User: The target is ribosomal RNA large subunit methyltransferase E from the Asgard group.

Target sequence: MSHRRRTRQREFYYREAVREGYRSRASYKLIQIHKKFNVFKAGDLVIDIGAAPGGWSQVASHLVIPNGRVFAVDLEYLEPMDNVLAIQGDISDPETHERLKTIIGEPVDIIISDLSPNVTGNWSTDHARQIYLTEQALRLCASGLLKRGGKFVCKLFMGDLFEDYIANLKKLFHFVYFYKPMASRKTSAETYAIAKGLKKGPLRIRKKPKKVEGKEDG

Starting minibinder: DLTFDTEAEALEFGVEHLQEFALQQGGWDFSIEDLPPELRSQIEAVMRALGMTFEELKQRARDQ

Computed backbone of the complex, before any changes:
């Protein structure tokens, strides 16, 4: 695919995101992932890691209505969004983990992560940061935050340790898929992993909302 | 060591995992022996929790 064609595709997805009120082209990446892999459903609880500026949180929040919710975690400020609770914190900090557990009060159905290191052409530093960030996201999946049977969608970059990360995903999840959205640049090394069926974790029990009128049964 | 608190929870778990396996396989023509061991063990726990055979659970997943 030529460079001009990829530039036109990028501009198209940006214009579509703005027309539909989405915050970025990243929104269209998640829409495409969801359409292909059926990631979200009504009632799902979602953690969005590295959520700023909020494109993925916005998409997820629309897809989990009714009764679902998004918990957006970032070091940066996140503009308020309906059905999204922003939590400012560092995902590598155990205190942030404990705050997430406390605020949410139950395991979530899905963790999503569009984290990217700042790629400056190097090197071992940028690569080490990518490994660290993706390992922290994966640690959250095994931390008790994600339910058994839960899903994880994360950004990956092809690199020397890519195979080790895939092996770790397959140790944790029953089903692992890889996908490069049409909204991604052709020259980008990014791809996405879609992992489903967390093998070990807490179960999530969904309760009926309590009615305001009348007595509770049971 | 998978346990379930409710039949609805067990059913949702079983249906979702069999639907995903069928998608990965490209169809519904499989037996319980075709499941990877860890998945098979969890599906067997669902079957016990619901009192269903594998074919009953598979049909339920197919119908949803």
């Amino acid at each position: 695919m030529s460079h001009r064609r990829r530039t036109r595709q990028r501009e198209f997805y940006y214009r579509e995101a703005v027309r539909e009120g989405y915050r970025s082209r990243a929104s269209y990446k998640l829409i495409q992932i969801h359409k292909k892999f059926n990631v979200f459903k009504a009632g799902d609880l979602v953690i969005d890691i590295g959520a700023a500026p909020g494109g993925w949180s916005q998409v997820a929040s629309h897809l989990v209505i009714p009764n679902g919710r998004v918990f957006a975690v970032d070091l940066e400020y996140l503009e308020p969004m309906d059905n999204v609770l922003a939590i400012q914190g560092d995902i590598s900090d155990p205190e942030t983990h404990e705050r997430l557990k406390t605020i949410i009060g139950e395991p979530v159905d899905i963790i999503i992560s569009d984290l990217s290191p700042n790629v400056t052409g190097n090197w071992s530093t940028d690569h080490a940061r990518q490994i660290y960030l993706t390992e922290q996201a994966l640690r959250l999946c095994a931390s008790g935050l994600l339910k058994r049977g839960g899903k994880f969608v994360c950004k990956l970059f092809m690199g020397d340790l890519f195979e080790d990360y895939i092996a770790n995903l397959k140790k944790l999840f029953h089903f692992v898929y890889f996908y490069k959205p049409m909204a991604s640049r052709k020259t980008s090394a990014e791809t996405y992993a879609i992992a489903k069926g967390l093998k070990k974790g807490p179960l999530r029990i969904r309760k009926k909302p309590k009615k305001v009128e009348g007595k509770e049964d049971g | 060591d998978l346990t379930f608190d409710t039949e609805a929870e067990a059913l949702e778990f079983g249906v979702e995992h069999l639907q995903e396996f069928a998608l990965q396989q490209g169809g519904w023509d499989f037996s319980i022996e075709d499941l990877p061991p860890e998945l098979r063990s969890q599906i067997e726990a669902v079957m016990r929790a619901l009192g269903m055979t594998f074919e009953e659970l598979k049909q339920r997943a197919r119908d949803q």

The structures and binding effects, however plausible, are predictions rather than measurements.

Binder Glu9, in helix 1, grazes target Leu203, Arg204 and Ile205. How does Glu9Asp change predicted affinity?

Model: Predicted affinity falls, so the starting design remains the parent. The variant has no reliable pose, and the faint original contacts do not explain the loss.

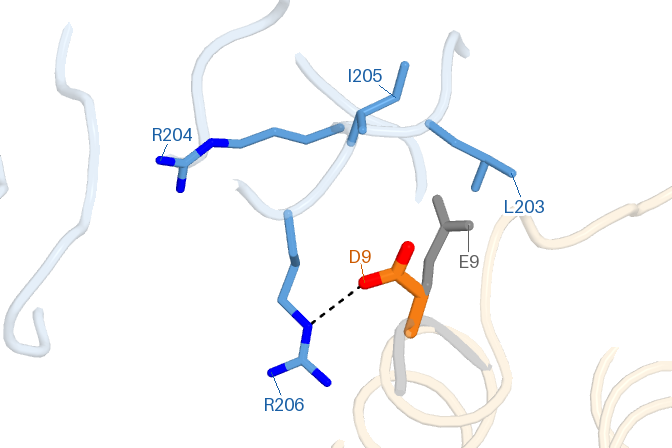
Glu9Asp, with the old side chain gray, the new one orange, and target Leu203, Arg204, Ile205 and Arg206 blue. These views use one predicted model apiece and draw its polar contacts as dashes; only those that persist from model to model count as bonds in the text.

User: Binder Glu20, in helix 1, lies against target Phe175, Tyr177 and Lys196, hydrogen bonding to the tyrosine and forming a salt bridge with the lysine. Would Glu20Ile raise or lower binding?

Model: Lower it sharply, the predictions say, and the parent stays. No dependable pose emerges. Isoleucine can make neither polar interaction with these target strands, which probably explains the cost.

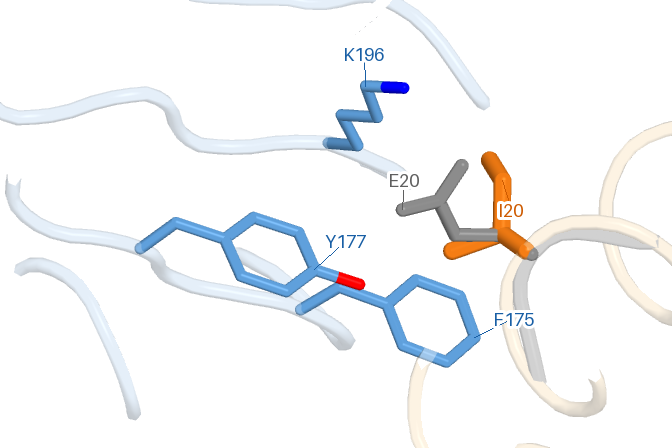
Glu20Ile laid onto the parent's pose, with target Phe175, Tyr177 and Lys196.

User: Binder Leu39, in helix 2, rests on target His174 and Phe175. Does Leu39Tyr make the binder stick better?

Model: No, predicted binding is far worse, so leucine stays. The variant's placement is uncertain, but a large, rigid ring may not fit where leucine meets two target rings.

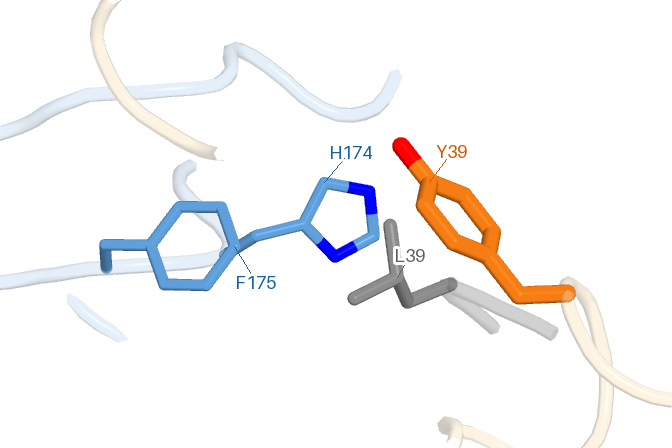
Leu39Tyr overlaid on the parent's pose, beside target His174 and Phe175.

User: In the binder's opening loop, Asp1 brushes target Arg148, and Leu2 contacts target Arg148 and Leu203. Binder Glu12, in helix 1, pairs with target Lys41. Describe the effect of Asp1Glu/Leu2Phe/Glu12Asp.

Model: Predicted affinity rises, and this variant becomes the parent. Binder Glu1 and Asp12 make no lasting contact, while Phe2 keeps only target Arg148. These contacts do not explain the gain, and no single replacement can be credited.

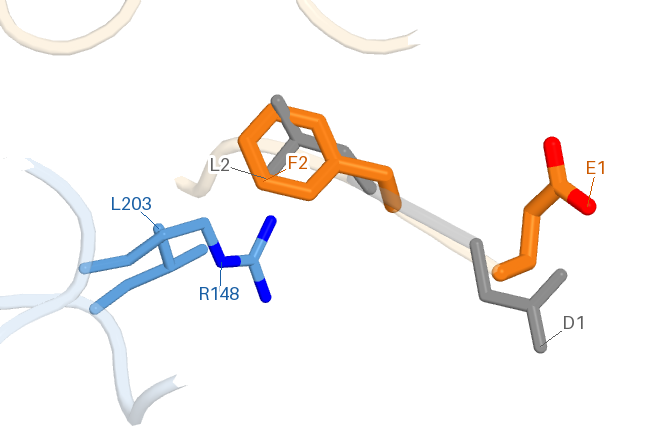
Asp1Glu/Leu2Phe with target Arg148 and Leu203.

User: Binder Glu16, in helix 1, now forms a salt bridge with target Lys151, while binder Glu20 holds target Phe175, Tyr177 and Lys196. Would Glu16Trp/Glu20Ile raise or lower binding?

Model: It is expected to lower it greatly, so both glutamates stay. There is no trustworthy pose. Hydrophobic side chains cannot pair with the target lysines, and losing binder Glu20 may be damaging enough alone.

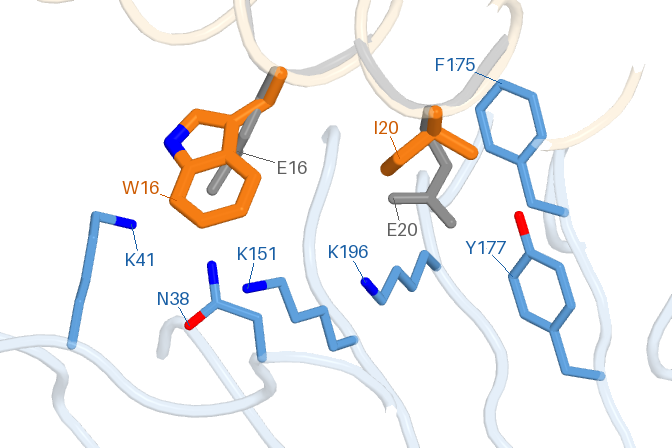
Glu16Trp/Glu20Ile on the parent's pose, with target Lys41, Lys151, Phe175, Tyr177 and Lys196.

User: Binder Phe21, in helix 1, leans on target Phe175. Does Phe21Val improve binding?

Model: No, predicted binding stays roughly where it was, and the parent keeps phenylalanine. Valine still meets target Phe175, suggesting that this hydrophobic contact does not require a ring.

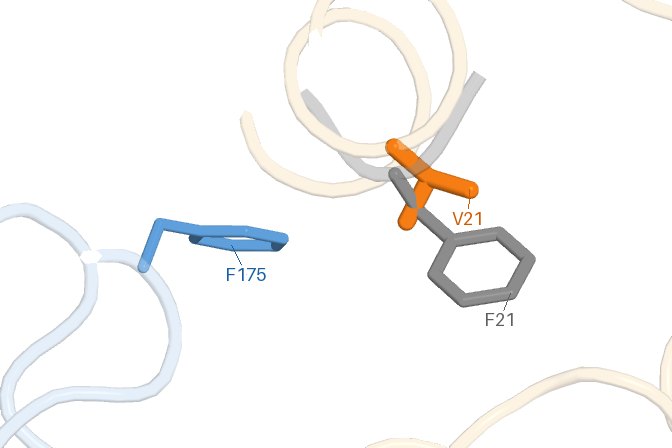
Phe21Val beside target Phe175.

User: Binder Gln24, in helix 1, skims target Phe175 and Tyr177. Binder Gln42, in helix 2, hydrogen bonds to target His174 and the Lys199 backbone. What does Gln24Val/Gln42Asn do to affinity?

Model: Predicted affinity falls steeply, and neither replacement is kept. No clear pose emerges. Asparagine may be too short for glutamine's hydrogen bonds, although valine could also contribute.

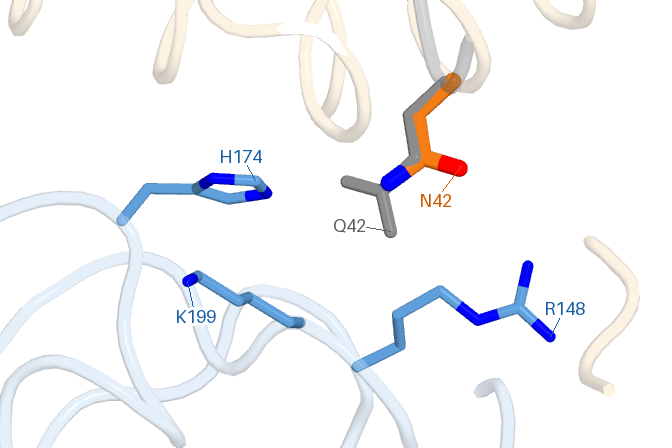
Gln42Asn on the parent's pose, with target Arg148, His174 and Lys199.

User: Binder Glu16 and Glu20 pair with target Lys151 and Lys196, respectively. Would Glu16Leu/Glu20Asp strengthen or weaken binding?

Model: Weaken it greatly, by prediction, leaving the parent unchanged. The variant cannot be placed reliably. Leucine removes a charge, while aspartate keeps one but may fall short of target Tyr177 and Lys196. Their effects cannot be separated.

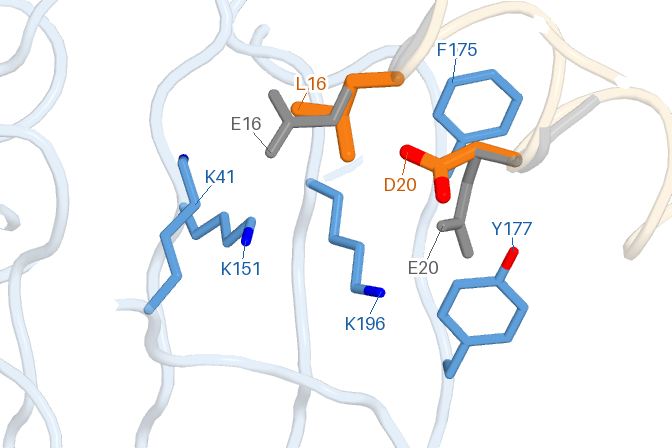
Glu16Leu/Glu20Asp on the parent's pose, with target Lys151, Phe175, Tyr177 and Lys196.

User: In this parent, binder Glu20 still engages target Phe175, Tyr177 and Lys196. Does Glu20Ile alone improve binding here?

Model: No, modelled binding is again far worse, and glutamate stays. The pose is again unresolved. The same result in two parents suggests that its hydrogen bond and salt bridge anchor the interface.

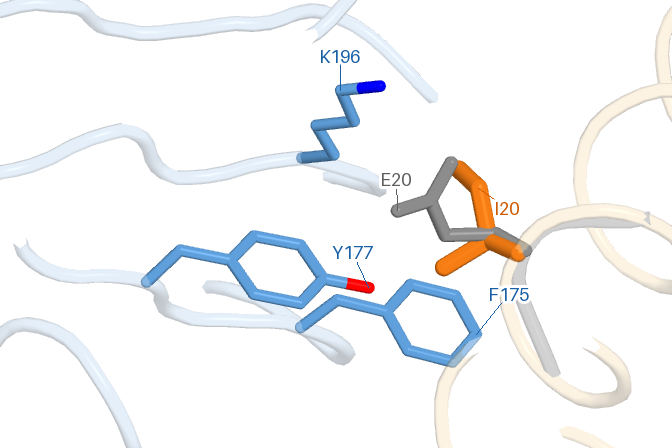
Glu20Ile on the current parent's pose, with target Phe175, Tyr177 and Lys196.

User: Binder Phe2 rests on target Arg148, and binder Gln42 bonds to target His174 and the Lys199 backbone. Describe the effect of Phe2Leu/Gln42Glu.

Model: Predicted affinity rises, making this the new parent. The restored leucine reaches target Leu203 as well as Arg148. Binder Glu42 lies against target His174, hydrogen bonds to it and forms a salt bridge with target Arg148. Both the hydrophobic contact and the charge pairing plausibly help, but neither is isolated.

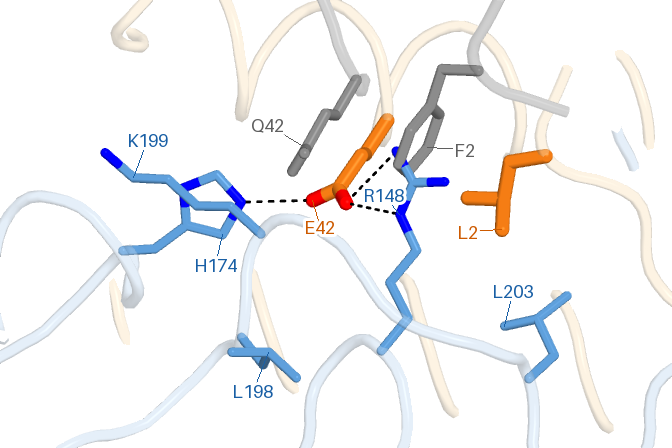
Phe2Leu/Gln42Glu with target Arg148, His174, Lys199 and Leu203.

User: Binder Glu16 and Glu20 retain their salt bridges to target Lys151 and Lys196, and binder Phe21 touches target Phe175. Does Glu16Trp/Glu20Tyr/Phe21Met bind better?

Model: No, computed binding is much worse, so the parent stands. No convincing pose appears. Trading both acids for bulky aromatics probably forfeits the salt bridges, while methionine's share is unknown.

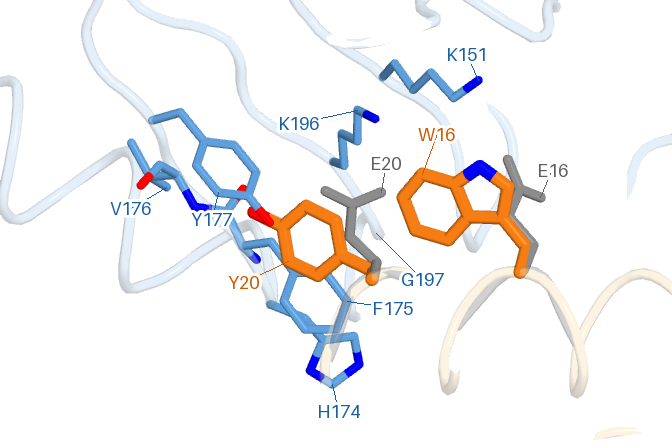
Glu16Trp/Glu20Tyr on the parent's pose, with target Lys151, Phe175, Tyr177 and Lys196.

User: In helix 2, binder Glu38 lies along target Lys199 in a salt bridge, and binder Leu39 meets target His174 and Phe175. Would Glu38Tyr/Leu39Asn raise or lower binding?

Model: A large drop is predicted, and neither replacement is carried forward. The pose is uncertain. Losing the charge pair, putting a polar amide against the target rings, or both could be responsible.

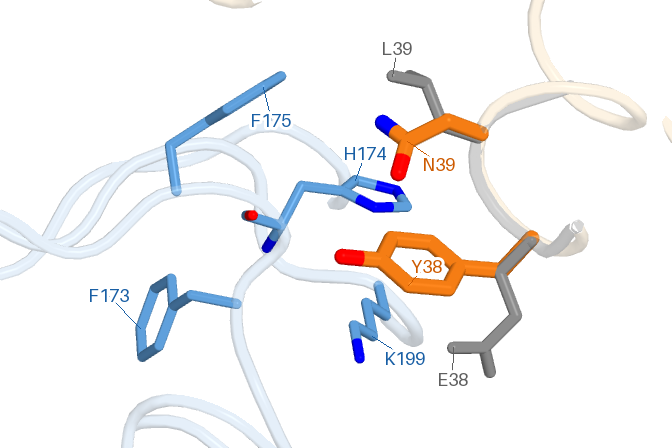
Glu38Tyr/Leu39Asn on the parent's pose, with target His174, Phe175 and Lys199.

User: Binder Glu9 has no persistent target contact in this parent. How does Glu9Gln change affinity?

Model: Predicted affinity rises greatly, and this variant becomes the parent. Glutamine settles against target Leu203 and hydrogen bonds to the target's Arg204 backbone. Binder Phe4 and Phe13 also gain contact with target Leu203. Binder Glu42 shifts its packing from target His174 to Arg148, and binder Gln24 loses its packing against target Tyr177.

A neutral amide probably suits this partly hydrophobic loop better than either acid, while keeping the reach that aspartate lacks.

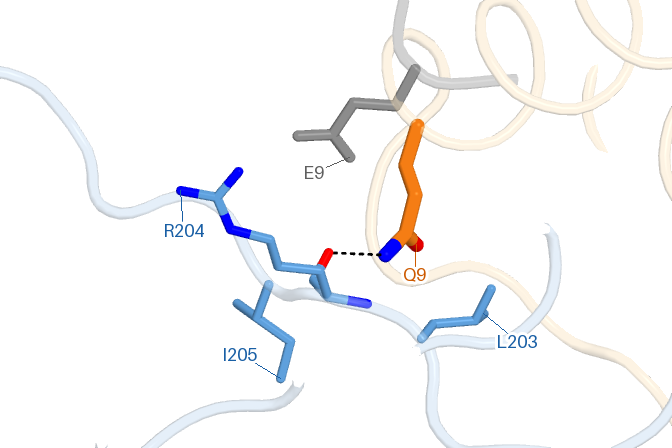
Glu9Gln with target Leu203, Arg204 and Ile205.

User: Binder Asp5, in the opening loop, grazes target Ile205. Binder Phe13, in helix 1, contacts target Arg148 and Leu203. Does Asp5Glu/Phe13Ile raise or lower binding?

Model: It lowers predicted binding sharply, so the parent stays. The new glutamate only brushes target Leu203 and Ile205, and isoleucine keeps just target Arg148. Binder Phe4 moves from target Leu203 to Arg148, and binder Leu2 loses both, although binder His17 gains target His174. The cluster around target Leu203 seems to unravel, possibly for want of the aromatic ring, though either replacement could be responsible.

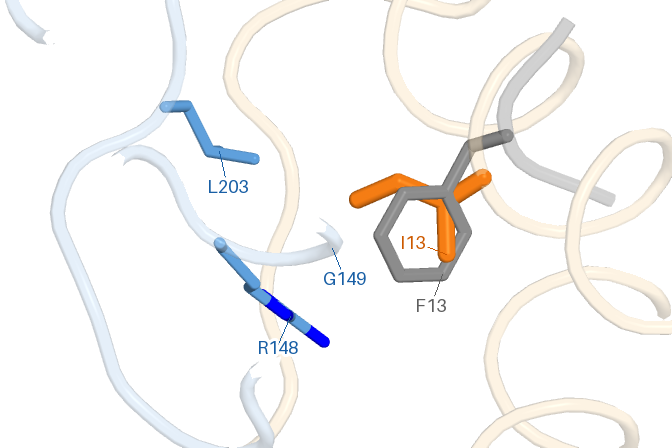
Phe13Ile with target Arg148, Gly149 and Leu203.

User: Binder Leu2 touches target Arg148 and Leu203. Binder His17, in helix 1, skims target Gly149, His174, Phe175 and Gly197. Does Leu2Met/His17Thr stick better?

Model: No, predicted binding is far worse, and the parent is retained. Methionine keeps only target Arg148, and threonine just grazes target Phe175. The pose shifts, with binder Glu42 resting on target His174 instead of Arg148. Lost leucine packing may matter, or histidine may help seat the helix despite its light contacts.

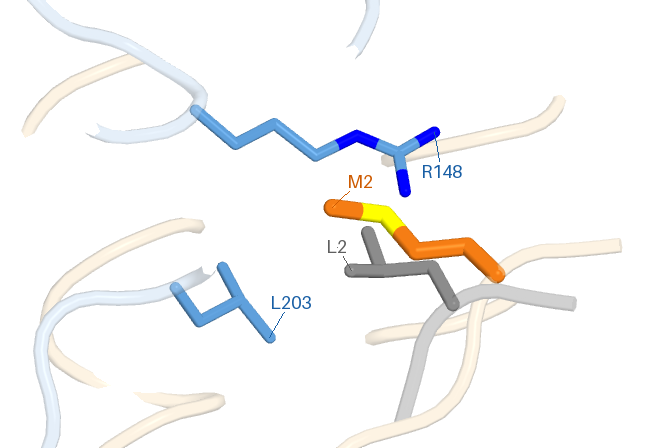
Leu2Met with target Arg148 and Leu203.

User: With binder Leu2 still against target Arg148 and Leu203, describe the effect of Leu2Glu.

Model: Predicted affinity falls, so leucine stays. Glutamate touches target Arg148 without a salt bridge and misses target Leu203. Binder Phe13 also loses that leucine, and binder Glu42 its packing against the arginine. A charge here probably loosens the hydrophobic cluster.

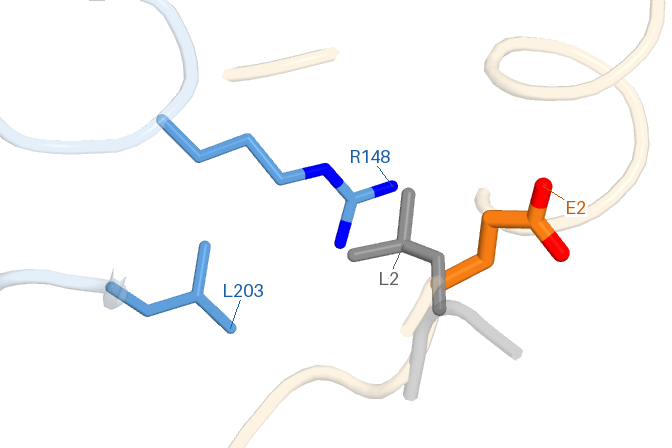
Leu2Glu with target Arg148 and Leu203.

User: Which design ranks best overall, and what does this target want from a binder?

Model: The best carries Asp1Glu/Glu9Gln/Glu12Asp/Gln42Glu. It is predicted to bind far better than the start, with a confidently modelled interface.

Final sequence: ELTFDTEAQALDFGVEHLQEFALQQGGWDFSIEDLPPELRSEIEAVMRALGMTFEELKQRARDQ

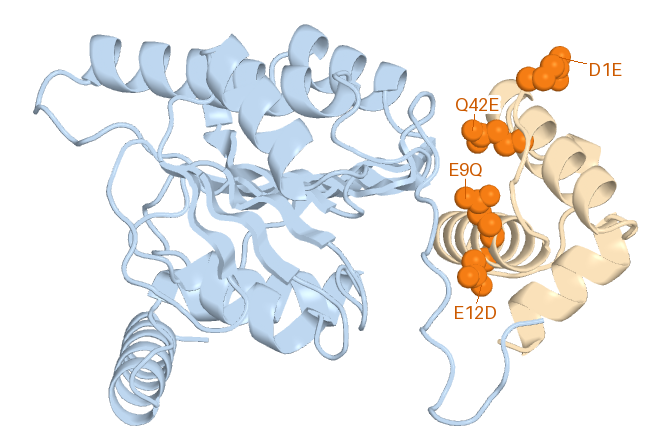
The whole final complex, with the target pale blue, the binder pale orange and side chains that differ from the start as orange spheres.

Against the target's strands, the predictions favor binder Glu20, a long acid reaching target Tyr177 and Lys196, and binder Leu39, a medium-sized hydrophobe on target His174 and Phe175. Binder position 21 accepts phenylalanine or valine.

At the target's loops, they favor neutral Gln9 on the binder, bonding to the target's Arg204 backbone, with binder Leu2, Phe4 and Phe13 gathered around target Leu203. Binder glutamates 16, 38 and 42 complement target Lys151, Lys199 and Arg148, respectively, though their support comes only from combined replacements.

The predictions disfavor isoleucine at binder position 20, tyrosine at 39, and acids at 2 or 9. Less certainly, they discourage shrinking binder residues 13, 17 or 42. Overall, they favor acids where these can pair with the target's basic side chains, and uncharged packing around target Leu203.